# Reading a minibinder interface on a PIG-L family deacetylase

The target is a PIG-L family deacetylase from a Poribacteria bacterium, possibly a single domain of it. Its site combines loops with short helical stretches and exposes several aromatic side chains.

Target sequence: MPVNKLMIVAHPDDETLFGGGELIKHRGEYKVVALDYGNHLMRHKEFICAMELLGVKKWEHWDGEPYKSSTAYNESILIPRIEKVLNEEDWDKVVTHNQGGEYGHYRHISIHNVMARLCPEKLWVFDTCMNSPLDPNIKDRKSEVLEGCYPTQKQVLRWFKWDYERIIKYQQQSKNRPIT

Starting binder, a 68-residue helical minibinder: GPEAEVARVADIFENQPLNVADYENLVRRLEVLLAQLEPLSDTGIVADTLYHVVRDRLRQARERVAAQ

A model of the two together, with the target as the first chain:
Amino acid sequence: MPVNKLMIVAHPDDETLFGGGELIKHRGEYKVVALDYGNHLMRHKEFICAMELLGVKKWEHWDGEPYKSSTAYNESILIPRIEKVLNEEDWDKVVTHNQGGEYGHYRHISIHNVMARLCPEKLWVFDTCMNSPLDPNIKDRKSEVLEGCYPTQKQVLRWFKWDYERIIKYQQQSKNRPIT
Amino acid sequence: GPEAEVARVADIFENQPLNVADYENLVRRLEVLLAQLEPLSDTGIVADTLYHVVRDRLRQARERVAAQ
């Protein structure tokens, strides 16, 4: 199975919480990049656990914490780093956070804005609409990864429904919108 | 700290469906939680994420109340 798809997320657990069904259904086809906490021992171990259970053979875990986690990324720093990953392959599909950051997280929104600028034609985003139930076997495997690999995030993860997942094609906005 | 109240509010959201009075109560409780989480949001990974989640749930609850 060739690695020909890319998923970029801010935090370890986002890839499984919002995209775990996709990674399971397309096992072995994705490179996964998580931008924050690569130098945080426990969070890195949790990400590696998830990569192993999901069968993700190509991944990167960055140390993107030059800012406190409650602030947006600096896009001028982020752009060249993301460009390097985008240029590694002619990716068939690129998946990331939606325009609203799923629950408004500034770093999710930063990644979306950069990705929508750099690769709008290949971009797909997480949709948090609760109308796309996962197949029960896929949902069970996603839950196994979340519970087994991400115990430090239990208080956060309980706020989300794990049995729904939808990834939708990004729809480009008008290029001539006068205000950013 | 706010951990016990976070868990109690999460339990309420898990027990759907919720009526307007439930959402009105949630607005008040989420406002208190958000005020507690804001100064903590720069101190830890979980506190930062909870701050954003609580803020989003407060927005949703206000929308439900306003839709009446």
């Amino acid at each position: 199975m060739p690695v020909n798809k890319l998923m970029i997320v801010a935090h370890p657990d986002d890839e499984t919480l919002f995209g775990g069904g996709e990674l399971i259904k397309h096992r072995g086809e994705y490179k996964v990049v998580a931008l924050d906490y690569g130098n945080h021992l426990m969070r890195h171990k949790e990400f590696i656990c998830a990569m192993e259970l999901l069968g993700v053979k190509k991944w990167e875990h960055w140390d993107g914490e030059p800012y406190k986690s409650s602030t947006a990324y600096n896009e001028s720093i982020l752009i060249p780093r993301i460009e390097k990953v985008l240029n590694e392959e002619d990716w068939d599909k690129v998946v990331t956070h939606n325009q609203g950051g799923e629950y408004g997280h500034y770093r999710h929104i930063s990644i979306h804005n950069v990705m929508a600028r750099l690769c709008p034609e290949k971009l797909w985003v997480f949709d948090t609409c609760m109308n796309s139930p996962l197949d029960p076997n896929i949902k069970d495997r996603k839950s196994e990864v979340l519970e087994g690999c991400y115990p430090t995030q239990k208080q956060v993860l309980r706020w989300f429904k794990w049995d729904y997942e939808r990834i939708i094609k990004y729809q480009q906005q008008s290029k001539n919108r006068p205000i950013t | 700290g706010p951990e016990a109240e976070v868990a109690r509010v999460a339990d309420i959201f898990e027990n759907q469906p919720l009526n307007v009075a439930d959402y009105e109560n949630l607005v008040r409780r989420l406002e208190v939680l958000l005020a507690q989480l804001e100064p903590l949001s720069d101190t830890g990974i979980v506190a930062d994420t909870l701050y954003h989640v609580v803020r989003d749930r407060l927005r949703q609850a206000r929308e439900r109340v306003a839709a009446q």

One side of the site includes target Ser69, Ser70 and Tyr103 to Tyr106, and the other runs from Thr152 to Lys161. All structures and binding effects here come from computation rather than experiment. Every edit is to the binder, and each variant is compared with the reference, the best design up to that point.

## 1. D42K and R55A

Binder Asp42, in a loop, touches target Lys68 and hydrogen-bonds to Ser70. Binder Arg55, in helix 3, hydrogen-bonds to target Tyr106 and the Gly104 backbone. Are D42K and R55A likely to strengthen binding?

No, they probably weaken it. Lys42 only grazes target Tyr67 and Ala55 makes no lasting contact, so either set of lost hydrogen bonds could be responsible.

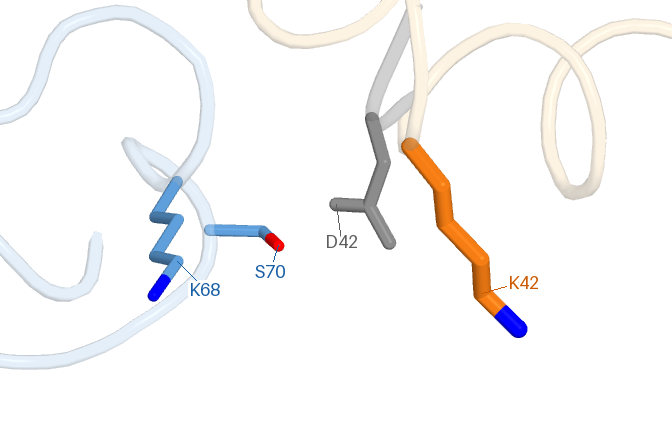
D42K beside target Lys68 and Ser70, with the old side chain gray, the new one orange and target residues blue. These views use one predicted model apiece and draw its polar contacts as dashes; a bond that most other predictions lack is treated as absent in the text.

## 2. A7E and S41T

Binder Ala7, in helix 1, brushes target Arg158, and loop residue Ser41 brushes target Ser69 and Ser70. Do A7E and S41T sacrifice predicted binding strength?

No, predicted strength is preserved, and the reference stays. Glu7 gains a salt bridge to target Arg158 and a hydrogen bond to Gln155, while Thr41 remains peripheral. The new bonds may merely repay the cost of displacing water.

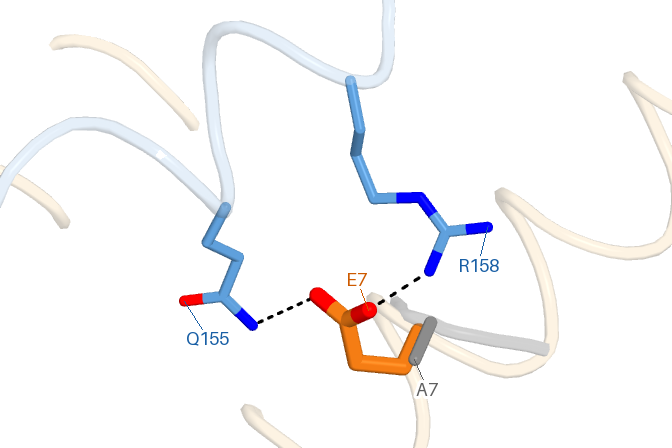
A7E with target Gln155 and Arg158.

## 3. F13L and V53L

Binder Phe13, in helix 1, rests against target Trp159. Binder Val53, in helix 3, sits among target Tyr103, Trp159 and Phe160. Are F13L and V53L deleterious to predicted binding?

Yes, severely, and no reliable complex emerges. Both edits stay hydrophobic, which suggests that this aromatic patch also demands a particular shape.

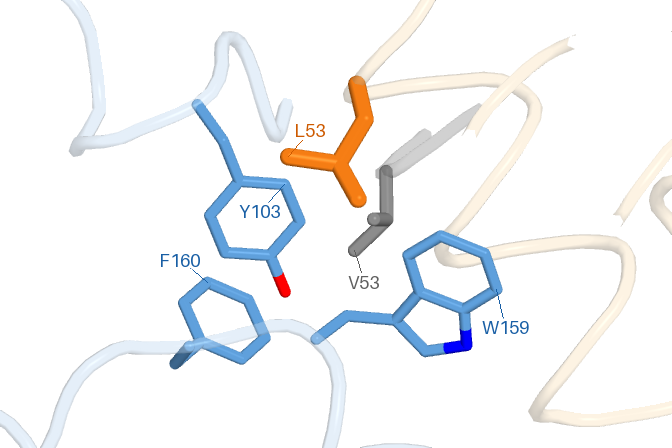
V53L among target Tyr103, Trp159 and Phe160.

## 4. V46K and T49N

Binder loop residue Val46 skims the target around Thr152 and Val156. Binder Thr49, in helix 3, contacts target Tyr103 and Val156. Can V46K and T49N be regarded as beneficial for predicted engagement?

No, they are predicted to be highly detrimental. Asn49 hydrogen-bonds to target Gln153 but leaves Tyr103, and Lys46 makes little contact. Larger polar groups may be costly to bury here.

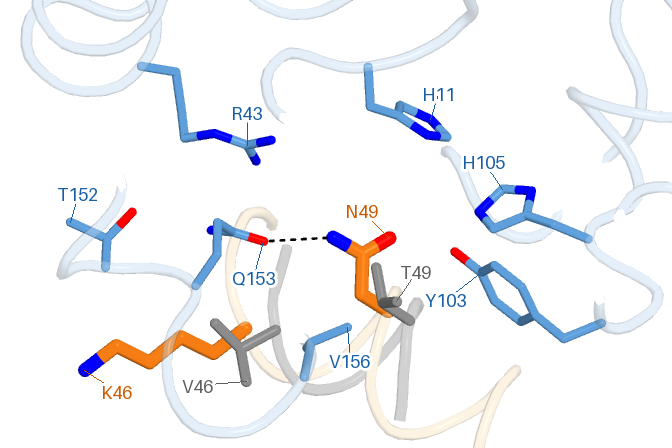
T49N and V46K near target Tyr103, Thr152, Gln153 and Val156.

## 5. R55K and D56G

Binder Arg55 bonds to target Gly104 and Tyr106, and its neighbor Asp56 lies against target Tyr103. Estimate whether R55K and D56G improve, impair or maintain binding.

They likely impair it greatly, leaving no credible pose. Lysine keeps the charge but lacks arginine's spread of hydrogen-bond donors, and glycine may loosen the helix.

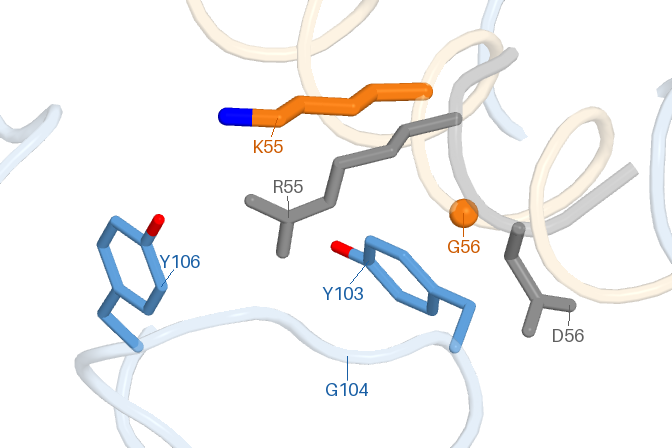
R55K and D56G with target Tyr103, Gly104 and Tyr106.

## 6. V6A and F13H

Binder Val6 and Phe13, both in helix 1, flank target Trp159. Say whether V6A and F13H raise predicted binding.

They don't; predicted binding falls sharply, with no dependable placement. A smaller side chain and a more polar ring probably strip hydrophobic cover from the tryptophan.

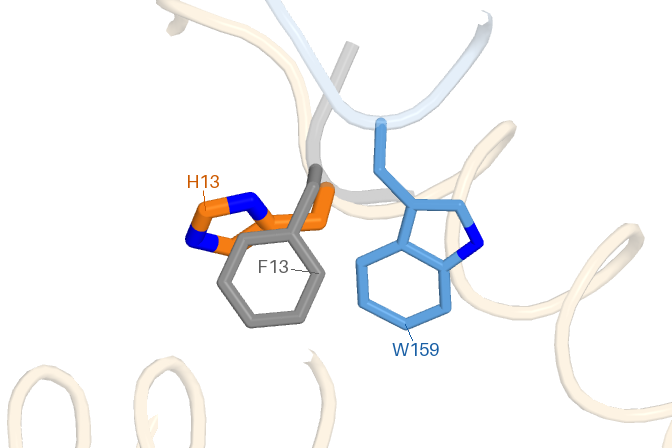
F13H beside target Trp159.

## 7. S41T and T49S

Binder Ser41 lies at the edge of target Ser69 and Ser70, while binder Thr49 meets target Tyr103 and Val156. Are S41T and T49S likely to strengthen binding?

Yes, likely, and this variant becomes the reference. Ser49 retains the Val156 contact, Thr41 has no steady partner, and binder His52 gains a hydrogen bond to the target Ser69 backbone. Dropping a methyl at 49 may let the helix settle, though neither edit is tested alone.

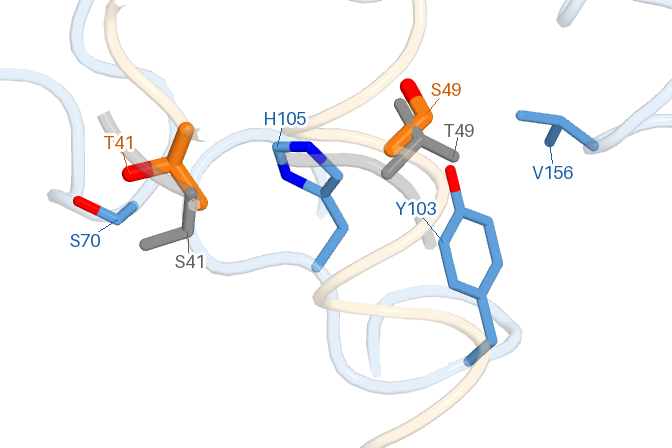
T49S and S41T with target Ser70, Tyr103, His105 and Val156.

## 8. L50F and D56T

In binder helix 3, Leu50 touches target Gln155 and Val156, and Asp56 touches target Tyr103. Do L50F and D56T sacrifice predicted binding strength?

Yes, a great deal, and the docking becomes uncertain. A rigid ring may not fit at 50, and β-branched threonine may suit the helix poorly.

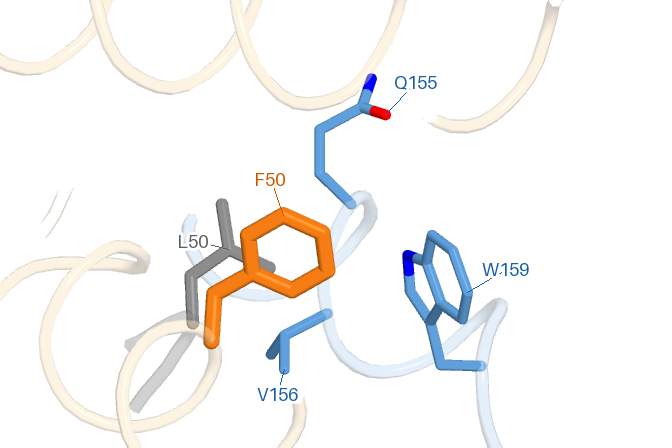
L50F near target Gln155, Val156 and Trp159.

## 9. A7S and D48R

Binder Ala7 just reaches target Gln155 and Arg158, and binder loop residue Asp48 lies against target Ser69. Are A7S and D48R deleterious to predicted binding?

Yes, they are predicted to be deleterious. Ser7 hydrogen-bonds to target Gln155 and Arg48 to the Ser70 backbone, but Arg48 also approaches target Arg107. Repulsion between the two positive charges plausibly outweighs those bonds.

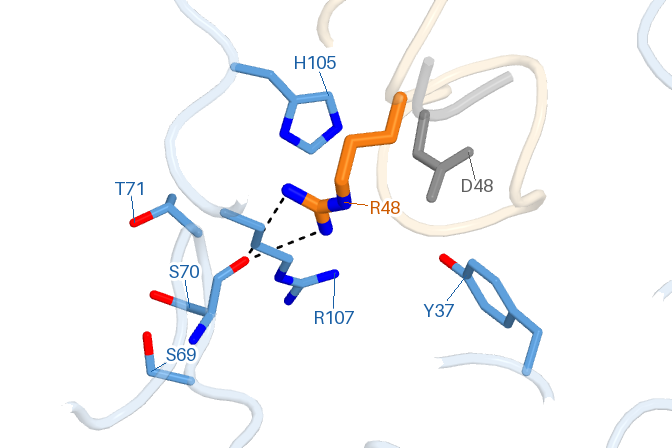
D48R near target Ser69, Ser70, His105 and Arg107.

## 10. L50W and R55Y

Binder Leu50 contacts target Gln155 and Val156, while binder Arg55 ties into target Gly104 and Tyr106. Can L50W and R55Y be regarded as beneficial for predicted engagement?

No, the predicted harm is large. Trp50 keeps only Val156, Tyr55 finds no stable partner, and binder Phe13 loses target Trp159. Crowding at 50 and missing bonds at 55 may both contribute.

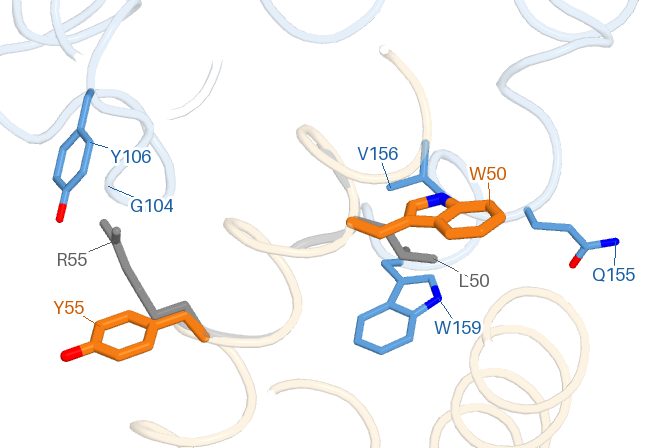
L50W and R55Y with target Gly104, Tyr106, Gln155, Val156 and Trp159.

## 11. E3M and E14M

At opposite ends of binder helix 1, Glu3 grazes target Gln155 and Glu14 forms a salt bridge with target Arg158. Estimate whether E3M and E14M improve, impair or maintain binding.

They likely improve it greatly, giving a new reference. Met3 settles against target Gln155, Met14 spreads over Trp159, Phe160 and Lys161, and binder Leu30 joins in at Trp159. Extra nonpolar contact appears to be worth more than the salt bridge.

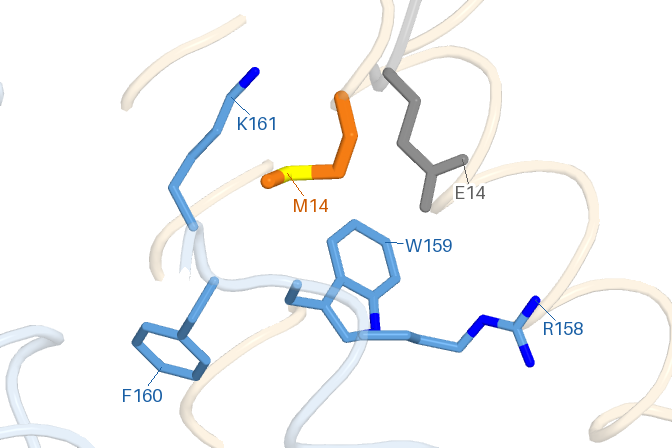
E14M with target Arg158, Trp159, Phe160 and Lys161.

## 12. D11E and A47L

Binder Asp11, in helix 1, pairs with target Arg158, and binder loop residue Ala47 has no regular contact. Say whether D11E and A47L raise predicted binding.

They don't; predicted binding is flat, and neither edit is kept. Neither Glu11 nor Leu47 holds onto the target, so this salt bridge seems dispensable.

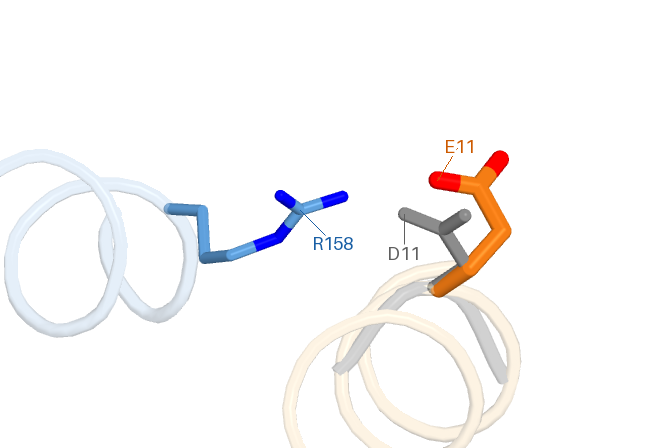
D11E beside target Arg158.

## 13. V6T and A47L

Binder Val6 leans on target Trp159, whereas binder Ala47 has no steady partner. Are V6T and A47L likely to strengthen binding?

No, they probably weaken it considerably. The binder shifts, Thr6 loses Trp159, Leu47 stays unengaged, and binder Leu50 leaves target Val156. Since A47L is tolerated in variant 12, the likelier cause is replacing a methyl with a hydroxyl beside the tryptophan.

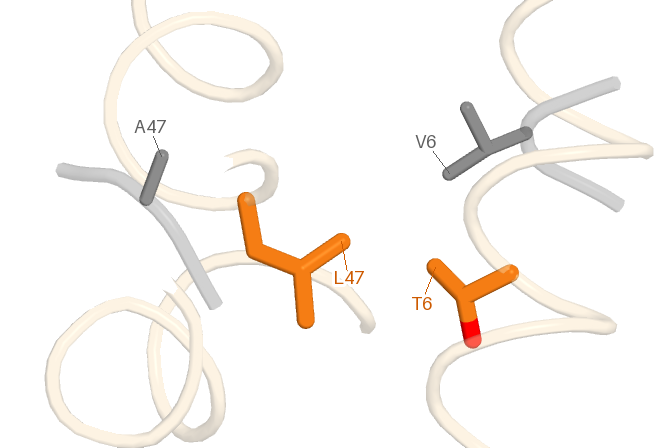
V6T and A47L, with the old binder laid onto the new pose and no target residue close enough to draw.

## 14. M3E and H52F

Binder Met3 touches target Gln155, and binder His52, in helix 3, lies against target Tyr103 and His105. Do M3E and H52F sacrifice predicted binding strength?

No, predicted strength improves, and this variant becomes the reference. Phe52 contacts target Ser69, Ser70, Tyr103, His105 and Tyr106, so a nonpolar ring probably fills this aromatic pocket better. The restored Glu3 still touches Gln155, hinting that Met14 accounts for the gain in variant 11.

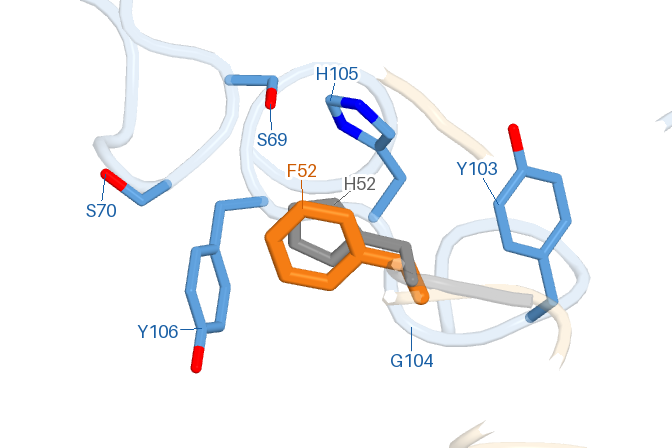
H52F among target Ser69, Ser70, Tyr103, His105 and Tyr106.

## 15. A10V and V54Y

Binder Ala10, in helix 1, nestles against target Arg158 and Trp159, and binder Val54, in helix 3, also meets Trp159. Are A10V and V54Y deleterious to predicted binding?

Yes, predicted binding declines. The pose moves: Tyr54 keeps Trp159, but Val10 now touches target Gln155, and binder Val6 and Val9 lose the tryptophan. Added bulk may push helix 1 aside.

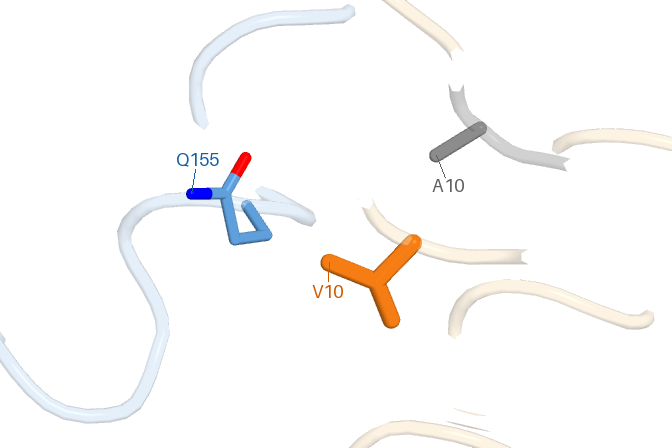
A10V near target Gln155, with the old binder laid onto the new pose.

## 16. M14D and R55Q

Binder Met14 covers target Trp159, Phe160 and Lys161, and binder Arg55 bonds to target Gly104 and Tyr106. Can M14D and R55Q be regarded as beneficial for predicted engagement?

No, they are predicted to be very detrimental. Asp14 forms a salt bridge with Lys161 but gives up the aromatic contacts, and Gln55 makes no lasting contact. One ion pair apparently cannot replace both losses.

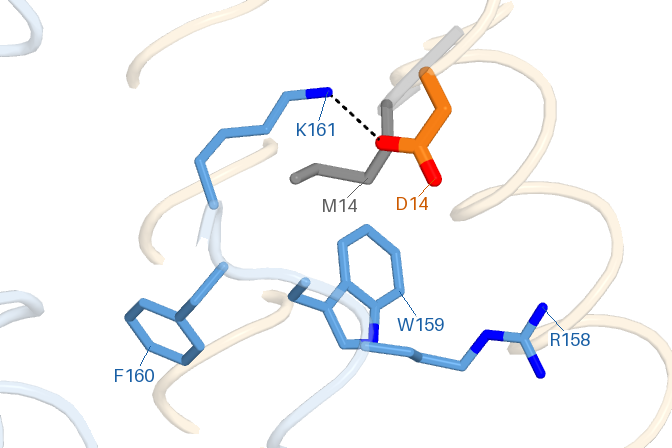
M14D with target Arg158, Trp159, Phe160 and Lys161.

## 17. V53F and V54Q

Binder Val53 fits among target Tyr103, Trp159 and Phe160, and binder Val54 adjoins Trp159. Estimate whether V53F and V54Q improve, impair or maintain binding.

They likely impair it severely, with no trustworthy arrangement found. As in variant 3, a larger residue may overfill position 53, though the polar Gln54 could share the blame.

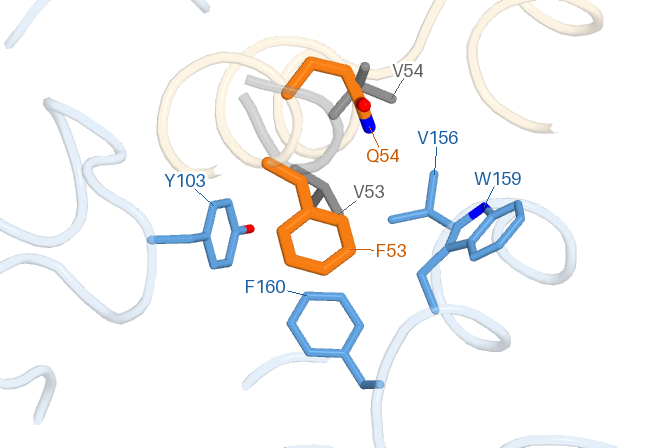
V53F and V54Q near target Tyr103, Val156, Trp159 and Phe160.

## 18. V9Y and S49H

Binder Val9, in helix 1, touches target Trp159, and binder Ser49 touches target Tyr103 and Val156. Say whether V9Y and S49H raise predicted binding.

They don't; predicted binding drops steeply. Tyr9 keeps Trp159, but binder Leu30 loses it. His49 trades Tyr103 for target His11, and binder Asp42 lets go of target Ser69. Either ring may be too bulky for its place.

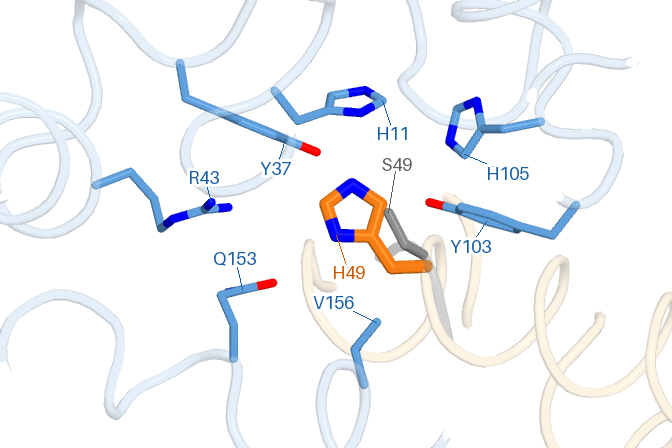
S49H near target His11, Tyr103, His105 and Val156.

## What the target wants from a binder

The best design is variant 14, which carries E14M, S41T, T49S and H52F and is predicted to bind far better than the start.

Final sequence: GPEAEVARVADIFMNQPLNVADYENLVRRLEVLLAQLEPLTDTGIVADSLYFVVRDRLRQARERVAAQ

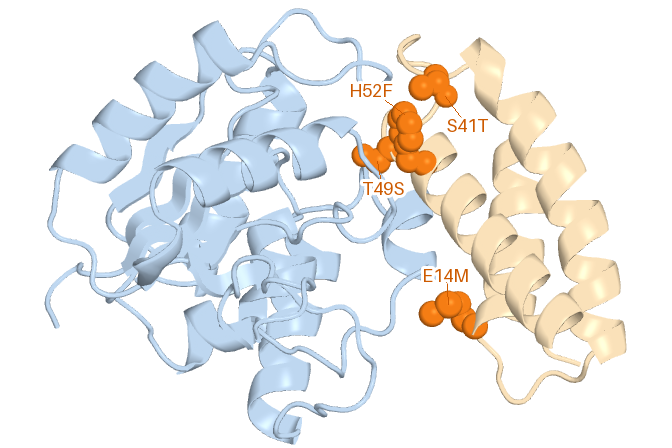
The final complex, with the target pale blue, the binder pale orange and side chains that differ from the start as orange spheres.

The predictions favor a close nonpolar collar around target Trp159, formed by binder Val6, Val9, Ala10, Phe13, Met14, Leu30, Val53 and Val54. They also favor phenylalanine at binder position 52 among target Tyr103, His105 and Tyr106, a small serine at 49, and leucine at 50 against target Val156.

The preferred polar anchors are binder Arg55, bonding to target Gly104 and Tyr106, and Asp42, bonding to target Ser69 and Ser70. Binder Asp48, Asp56 and Arg57 add contacts with target Tyr37, Tyr103 and Trp159, respectively. Salt bridges to target Arg158 appear to add little.

The predictions disfavor extra bulk at binder positions 10, 49, 50 and 53, smaller or more polar residues at 6 and 13, a positive charge at 48, and replacing Arg55. Because the edits come in pairs, each of these single-position preferences remains an inference.